# Design review: a minibinder for a Rhizobium DUF6894 protein

The target is a DUF6894 domain-containing protein from an unclassified Rhizobium.

Target sequence: MPIYFLHIRHSDSVDEDLEGASFDTLDEATSNAAGALRELVAQNLRAARQIDIYGIEITDPTGAVVASVSVEDAVLRELYQKDR

Starting design: DLLEEFIKEFEKFLEEIEKSKDKNFKLLQLAVLAARILKELGEDELKEQFVDEVVFALENGESIEELYKIIMAYFSIIVKIIEEKEEEEEEQ

Backbone model:
Amino acid sequence: MPIYFLHIRHSDSVDEDLEGASFDTLDEATSNAAGALRELVAQNLRAARQIDIYGIEITDPTGAVVASVSVEDAVLRELYQKDR
Amino acid sequence: DLLEEFIKEFEKFLEEIEKSKDKNFKLLQLAVLAARILKELGEDELKEQFVDEVVFALENGESIEELYKIIMAYFSIIVKIIEEKEEEEEEQ
Repeated sequence: MPIYFLHIRHSDSVDEDLEGASFDTLDEATSNAAGALRELVAQNLRAARQIDIYGIEITDPTGAVVASVSVEDAVLRELYQKDR
Repeated sequence: DLLEEFIKEFEKFLEEIEKSKDKNFKLLQLAVLAARILKELGEDELKEQFVDEVVFALENGESIEELYKIIMAYFSIIVKIIEEKEEEEEEQ
């Protein structure tokens, strides 16, 4: 199973994922990243803490960026985009 | 104070809703402010209910309109709580 690294972007920094995780496909890694973003948003809401998480960059073992997920894409969808 | 901050950010969000490319992120920040106000008011159960409703809406892919409705309902409750606390202070 391929290994992917899910790095968390903040406004002025990136929290690097040094451990990585195995997923069958990039689509599974991307779905996992979206879930992680939703959980991080929920943690900030419960703590009444300002949200400073902007997204996750997914890299392979060489450090190449193979995907990215934004908080806006992971957390909320525009209703009207779907209804047309 | 926190209520004034919430009102200010809410008015700013309304001005930006048609033009903003950050509207979802800004609405999330309004939710954080509402949770903070409820916590500062000592309404821990109501804060947890609010957070649960917001998180449920996010996990189920609800529209930005649904999140807005949740925030507005709790904003009305927050105002009422603050008015009750001010009335109590005037009586003392």

Every structure and every effect on binding described here is a computational prediction, not a measurement.

## Helix 2 and the target surface from Ile51 to Leu76

The first variant changes binder Lys21 to Arg and Asn24 to His, and ranks lower than the starting design. Originally, loop residue Lys21 grazes target Glu72, while Asn24 in helix 2 rests against Glu72 and Leu76. The variant cannot be placed reliably on the target, so its contacts are unknown. A histidine ring may fit poorly where the small amide sat.

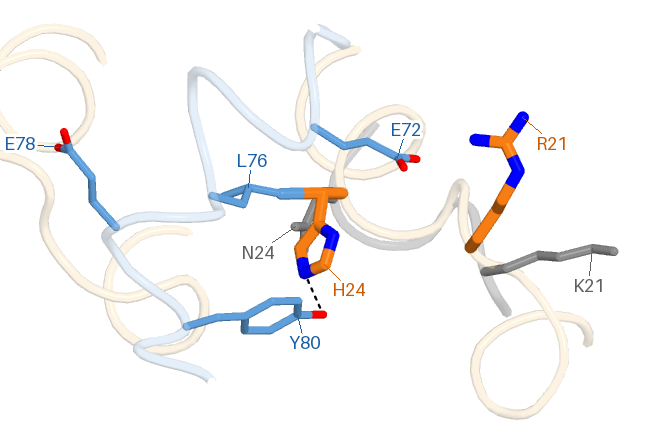
Asn24 to His and Lys21 to Arg near target Glu72, Leu76 and Glu78, with old side chains gray, new ones orange and target residues blue. Throughout, dashed lines are the polar contacts of just the one model drawn; a bond that most other predictions lack is treated as absent in the text.

With binder Asp22 to Leu and Phe25 to Ser, the modelled interface deteriorates, and the binding mode is again uncertain. Removing Asp22 should ease repulsion from target Glu72, but serine cannot replace the ring of Phe25, which lies against target Ile51 and Tyr54. The lost hydrophobic cover is a plausible cause.

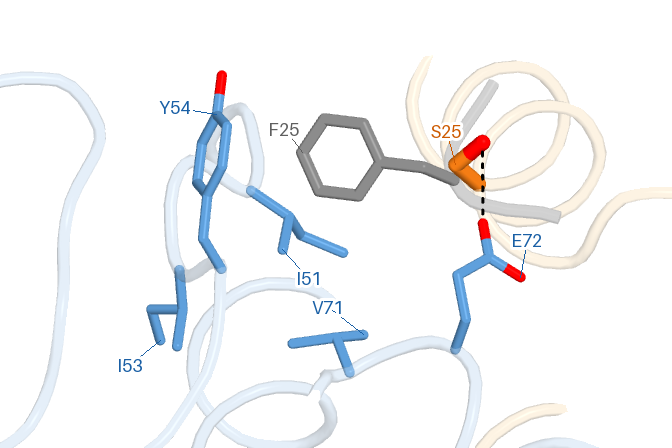
Phe25 to Ser beside target Ile51, Tyr54 and Val71.

Pairing Phe25 to Ser with Leu58 to Val gives a binder that ranks far lower. Leu58, in helix 3, normally meets target Val75 and Leu76, so two hydrophobic contacts shrink at once. No dependable complex emerges to show which matters more.

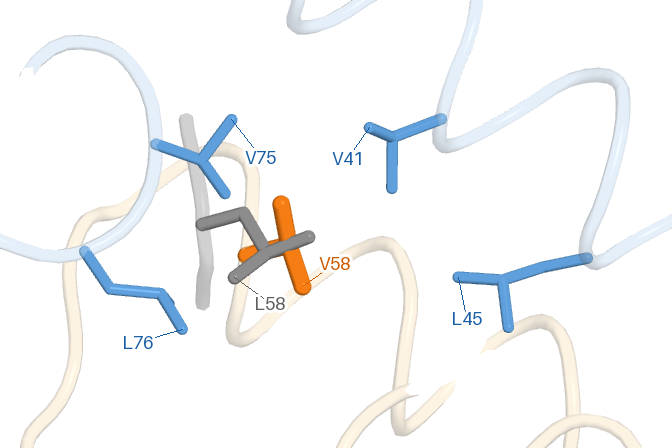
Leu58 to Val among target Val41, Val75 and Leu76.

Binder Phe25 to Met, Leu58 to Val and Gly61 to Ala together rank higher and become the current lead. Flexible, nonpolar Met25 keeps target Ile51 and Tyr54, reaches Val71 and joins a backbone hydrogen bond with Glu72. Val58 lies against target Arg38, Val41 and Val75, and loop residue Ala61 gains a backbone hydrogen bond with Arg77. Binder Val54 and Val55 also pick up target Leu45. Credit cannot be divided, but valine at 58 is evidently acceptable in this setting, which casts suspicion on Ser25 in the preceding variants.

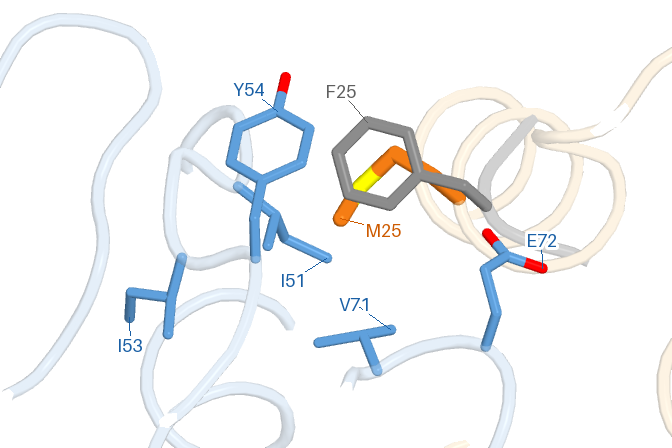
Phe25 to Met next to target Ile51, Tyr54, Val71 and Glu72.

The modelled interface deteriorates when binder Asn24 to Ser, Gln29 to Ala and Val32 to Ile are combined. Ser24 stays against target Glu72 and Leu76 but lacks asparagine's hydrogen bonds to their backbone. Ala29 gives up both the hydrogen bond and the packing that glutamine offered target Ile51. Ile32 adds target Leu45 and Gln50 to valine's contacts, which apparently does not make up for the missing polar anchors.

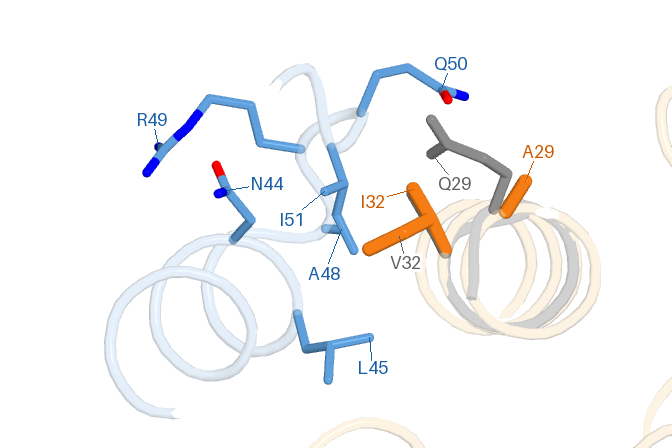
Val32 to Ile and Gln29 to Ala along target Leu45, Ala48, Arg49, Gln50 and Ile51.

## The rim of the interface and helix 3

A variant with binder Arg36 to Trp and Glu59 to Lys ranks lower than the current lead. In helix 3, Glu59 only brushed target Arg38 and Ala42, whereas Lys59 forms a salt bridge with target Glu39. In helix 2, Trp36 skims target Ala48 just as arginine did. The contacts do not explain the decline, although a large aromatic ring with so little to rest on may be a liability.

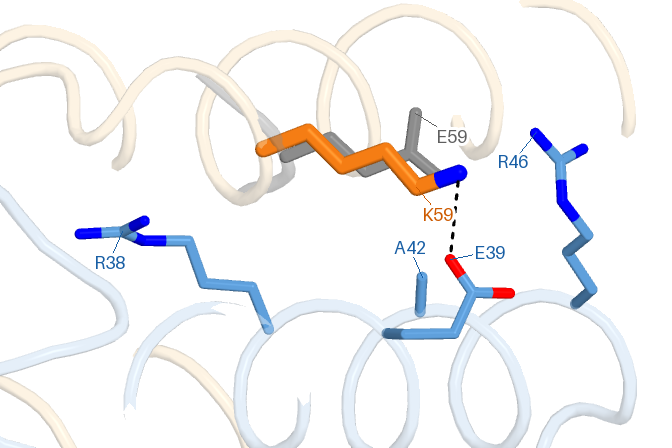
Glu59 to Lys near target Arg38, Glu39 and Ala42.

Binder Lys39 to Glu with Glu65 to Tyr improves the modelled interface, and both substitutions are carried forward. The binder's new Glu39 comes just within reach of target Ala48, while Tyr65 in helix 4 touches target Leu79 more lightly than glutamate did. Binder Asp22 no longer sits close to the like charge of target Glu72. That relief might help, but the contacts offer no clear explanation.

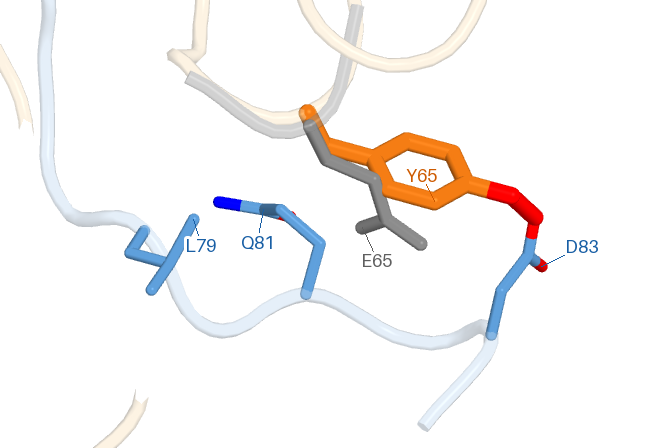
Glu65 to Tyr by target Leu79, Gln81 and Asp83.

Next come binder Gln29 to Asn, Val55 to Ile and Ala57 to Leu, which rank higher and form the new lead. The shorter amide at 29 preserves the hydrogen bond to the backbone of target Ile51. Ile55 covers the same target Ala42, Leu45 and Arg46 as valine, and Leu57 remains at the fringe of Val75 and Leu76. Binder Asn24 gains a hydrogen bond to the backbone of target Val71, while binder Ile64 leaves target Leu76. Slightly fuller hydrophobic packing may contribute, though no substitution is isolated.

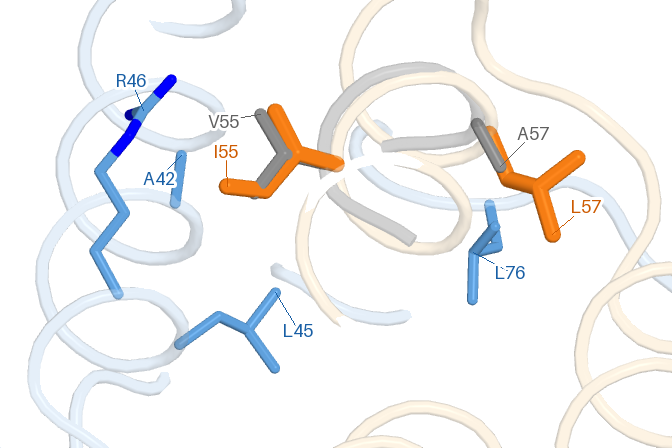
Val55 to Ile and Ala57 to Leu facing target Ala42, Leu45, Arg46 and Leu76.

## Positions facing target Ala48, Glu72 and Val75

Changing binder Asp22 to Leu, Met25 to Ile and Val32 to Leu makes the modelled interface deteriorate sharply. Leu22 is peripheral, but branched Ile25 loses methionine's contact with target Ile53 and the backbone hydrogen bond with Glu72. Leu32 gains target Leu45 and Gln50 while dropping Arg49. Binder Lys23, Leu28 and Arg36 lose contacts too, suggesting that the new shapes disturb the seating of helix 2 as a whole.

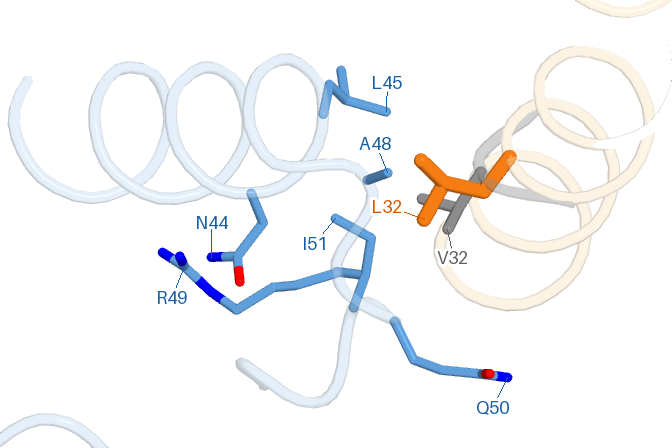
Val32 to Leu against target Leu45, Ala48, Arg49, Gln50 and Ile51.

The combination of binder Asn24 to Asp, Arg36 to Ile and Glu62 to Asp ranks far lower, with no trustworthy placement on the target. In the current lead, Asn24 hydrogen-bonds to the backbone of target Val71 and Leu76, Arg36 leans on Ala48, and Glu62 pairs backbones with Arg77. Asp24 is the likeliest culprit on chemical grounds: it cannot donate side-chain hydrogen bonds, and it would put negative charge beside target Glu72.

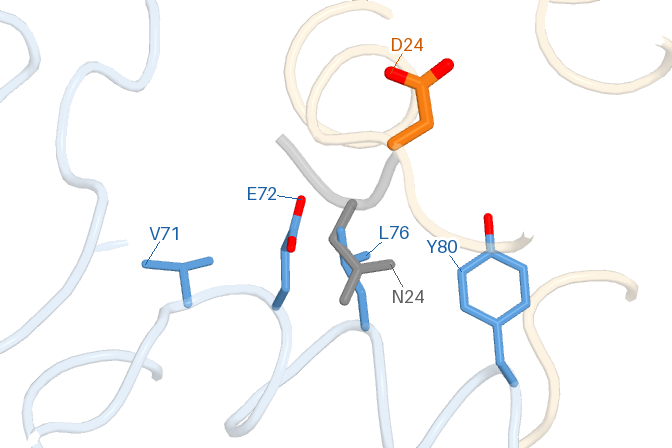
Asn24 to Asp beside target Val71, Glu72 and Leu76.

Binder Glu39 to Ile and Val58 to Tyr rank lower together. Position 39 stays marginal to target Ala48. Tyr58 retains valine's partners, adds target Leu45 and Leu76, and hydrogen-bonds to the backbone of Arg38 and Ala42. However, binder Asn24 loses its bond to target Val71, Ile55 leaves Leu45, and Glu62 loses its pairing with Arg77. The large ring seems to gain its contacts at the expense of the surrounding fit.

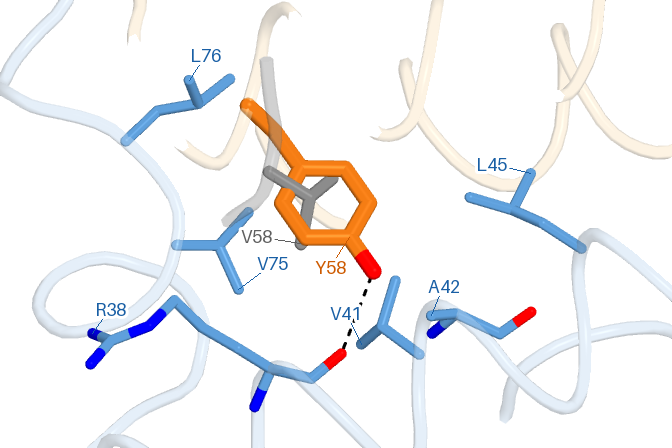
Val58 to Tyr among target Arg38, Val41, Ala42, Leu45, Val75 and Leu76.

## Charged edges and the length of helix 2

With binder Glu59 to Arg and Lys85 to Arg, the modelled interface improves, and this variant becomes the current lead. Glu59 only grazed target Arg38, but Arg59 forms a salt bridge with target Glu39. Binder Glu48 gains another with target Arg46, while Ile64 loses Leu79. Position 85 has no lasting target contact either way, making Arg59 the likelier contributor. Lys59 made the same bridge in a variant that ranked lower, so either its companion Trp36 was costly or the bridge alone is not enough.

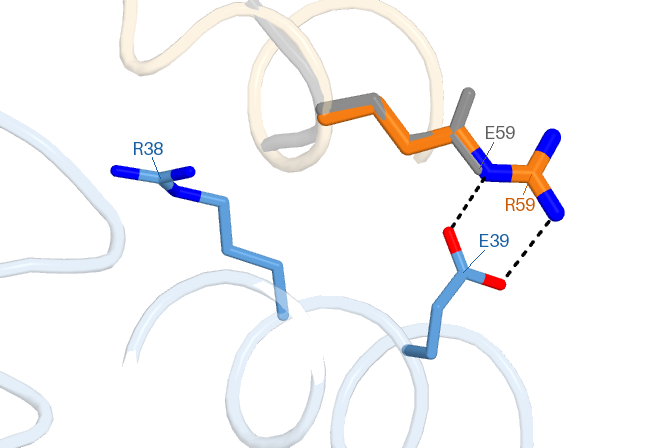
Glu59 to Arg near target Arg38 and Glu39.

Substituting binder Lys21 to Val, Leu28 to Arg and Ile64 to Ala yields a variant that ranks far lower and has no reliable binding mode. Lys21 was peripheral, and Ile64 paired with target Arg77 through its backbone, which alanine could in principle still do. Leu28, however, sat against target Val41 and Leu76. Forcing a long, charged side chain into that hydrophobic site is probably the main problem.

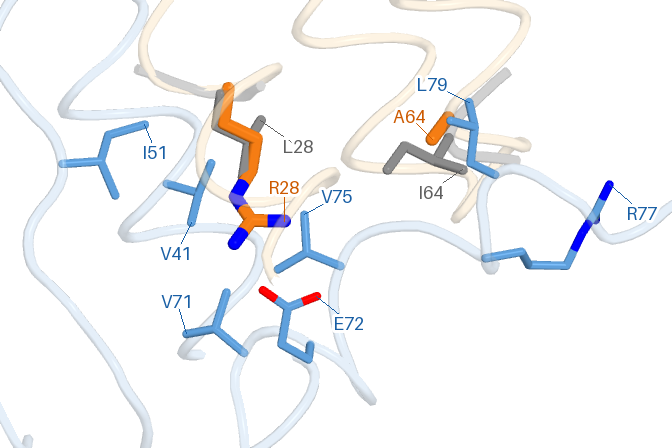
Leu28 to Arg and Ile64 to Ala with target Val41, Ile51, Val75, Arg77 and Leu79.

The modelled interface deteriorates with binder Val32 to Ser and Ile81 to Ala. Ser32 hydrogen-bonds to the backbone of target Arg49 but surrenders valine's packing with Ala48, Arg49 and Ile51, which looks like a poor trade. Position 81 in helix 4 stays away from the target, though a smaller residue there could affect the binder's own fold.

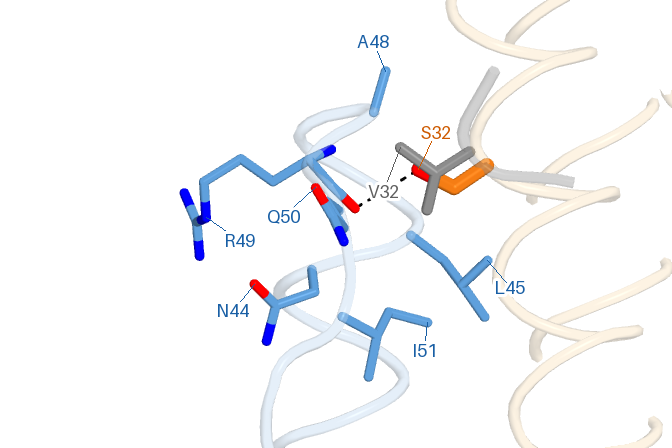
Val32 to Ser near target Ala48, Arg49 and Ile51.

Binder Ser20 to Asn with Arg36 to Lys leaves the ranking essentially unchanged, and the current lead stays. Lys36 rests on target Ala48 as arginine did, and loop residue Asn20 just reaches target Glu78. Binder Asp22 again approaches target Glu72, and Asn24 loses packing with Val71. Either long, basic side chain appears adequate at 36.

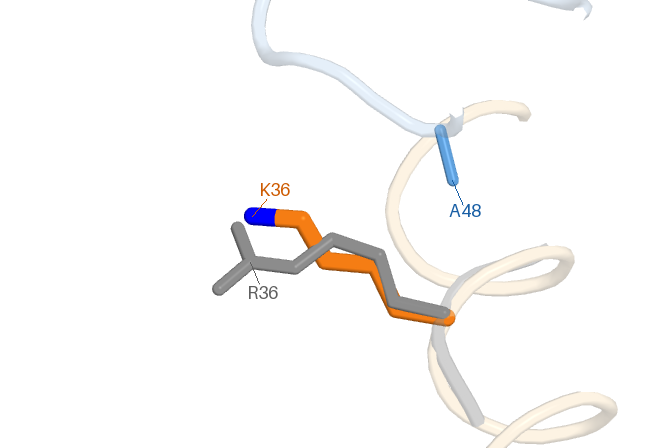
Arg36 to Lys beside target Ala48.

A variant carrying binder Asp22 to Glu, Asn24 to Tyr and Tyr65 to Arg ranks far lower. Glu22 remains peripheral. Tyr24 lies on target Val75 and Leu76 but loses all of asparagine's hydrogen bonds, and Arg65 abandons target Leu79, against which tyrosine had settled. Binder Lys23 and Met25 also lose their backbone bonds with target Glu72, and Lys23 its salt bridge with Glu78. The bulky Tyr24 probably dislodges the start of helix 2.

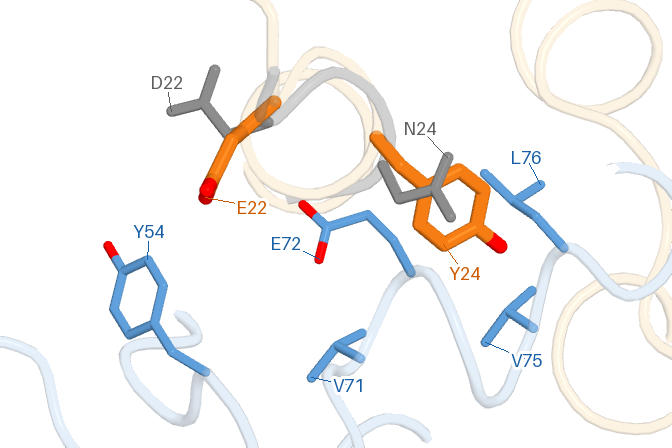
Asn24 to Tyr and Asp22 to Glu near target Tyr54, Glu72, Val75 and Leu76.

## The whole interface

The best design is the lead that acquired Arg59 and Arg85. It also carries Met25, Asn29, Glu39, Ile55, Leu57, Val58, Ala61 and Tyr65. It ranks far higher than the starting design, and its interface is predicted with confidence.

Final design: DLLEEFIKEFEKFLEEIEKSKDKNMKLLNLAVLAARILEELGEDELKEQFVDEVIFLVRNAESIYELYKIIMAYFSIIVKIIEEREEEEEEQ

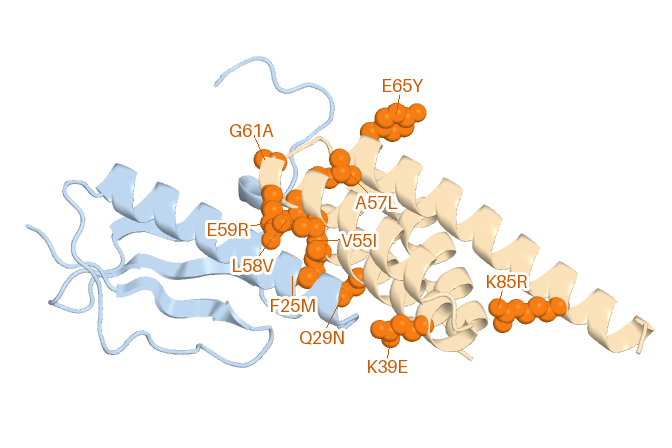
The final complex, with the target pale blue, the binder pale orange and side chains that differ from the start as orange spheres.

The predictions favor a hydrophobic core of moderately sized side chains. Binder Met25 covers target Ile51, Tyr54 and Val71; Leu28 meets Val41 and Leu76; and Val32 fits Ala48, Arg49 and Ile51. From helix 3, binder Val51, Val54, Ile55 and Val58 cover the target helix between Arg38 and Arg46. In helix 4, Tyr65 and Leu67 meet target Leu79 and Leu76.

They also favor hydrogen bonds to the target's exposed backbone. Binder position 24 suits asparagine, bonding to target Val71, Glu72 and Leu76, and every variant that replaces it ranks lower. Position 29 suits an amide directed at target Ile51, while the backbone at binder 61, 62 and 64 engages target Arg77. At the rim, complementary charges pair binder Arg59 with target Glu39, Lys23 with Glu78, and Glu48 and Asp52 with Arg46.

Since substitutions were always tested in combination, the cautions are inferences. The predictions argue against charge at binder 24 or 28, serine at 25 or 32, isoleucine at 25, anything larger than valine at 32, and tyrosine at 24 or 58, even where the bigger side chain adds contacts of its own.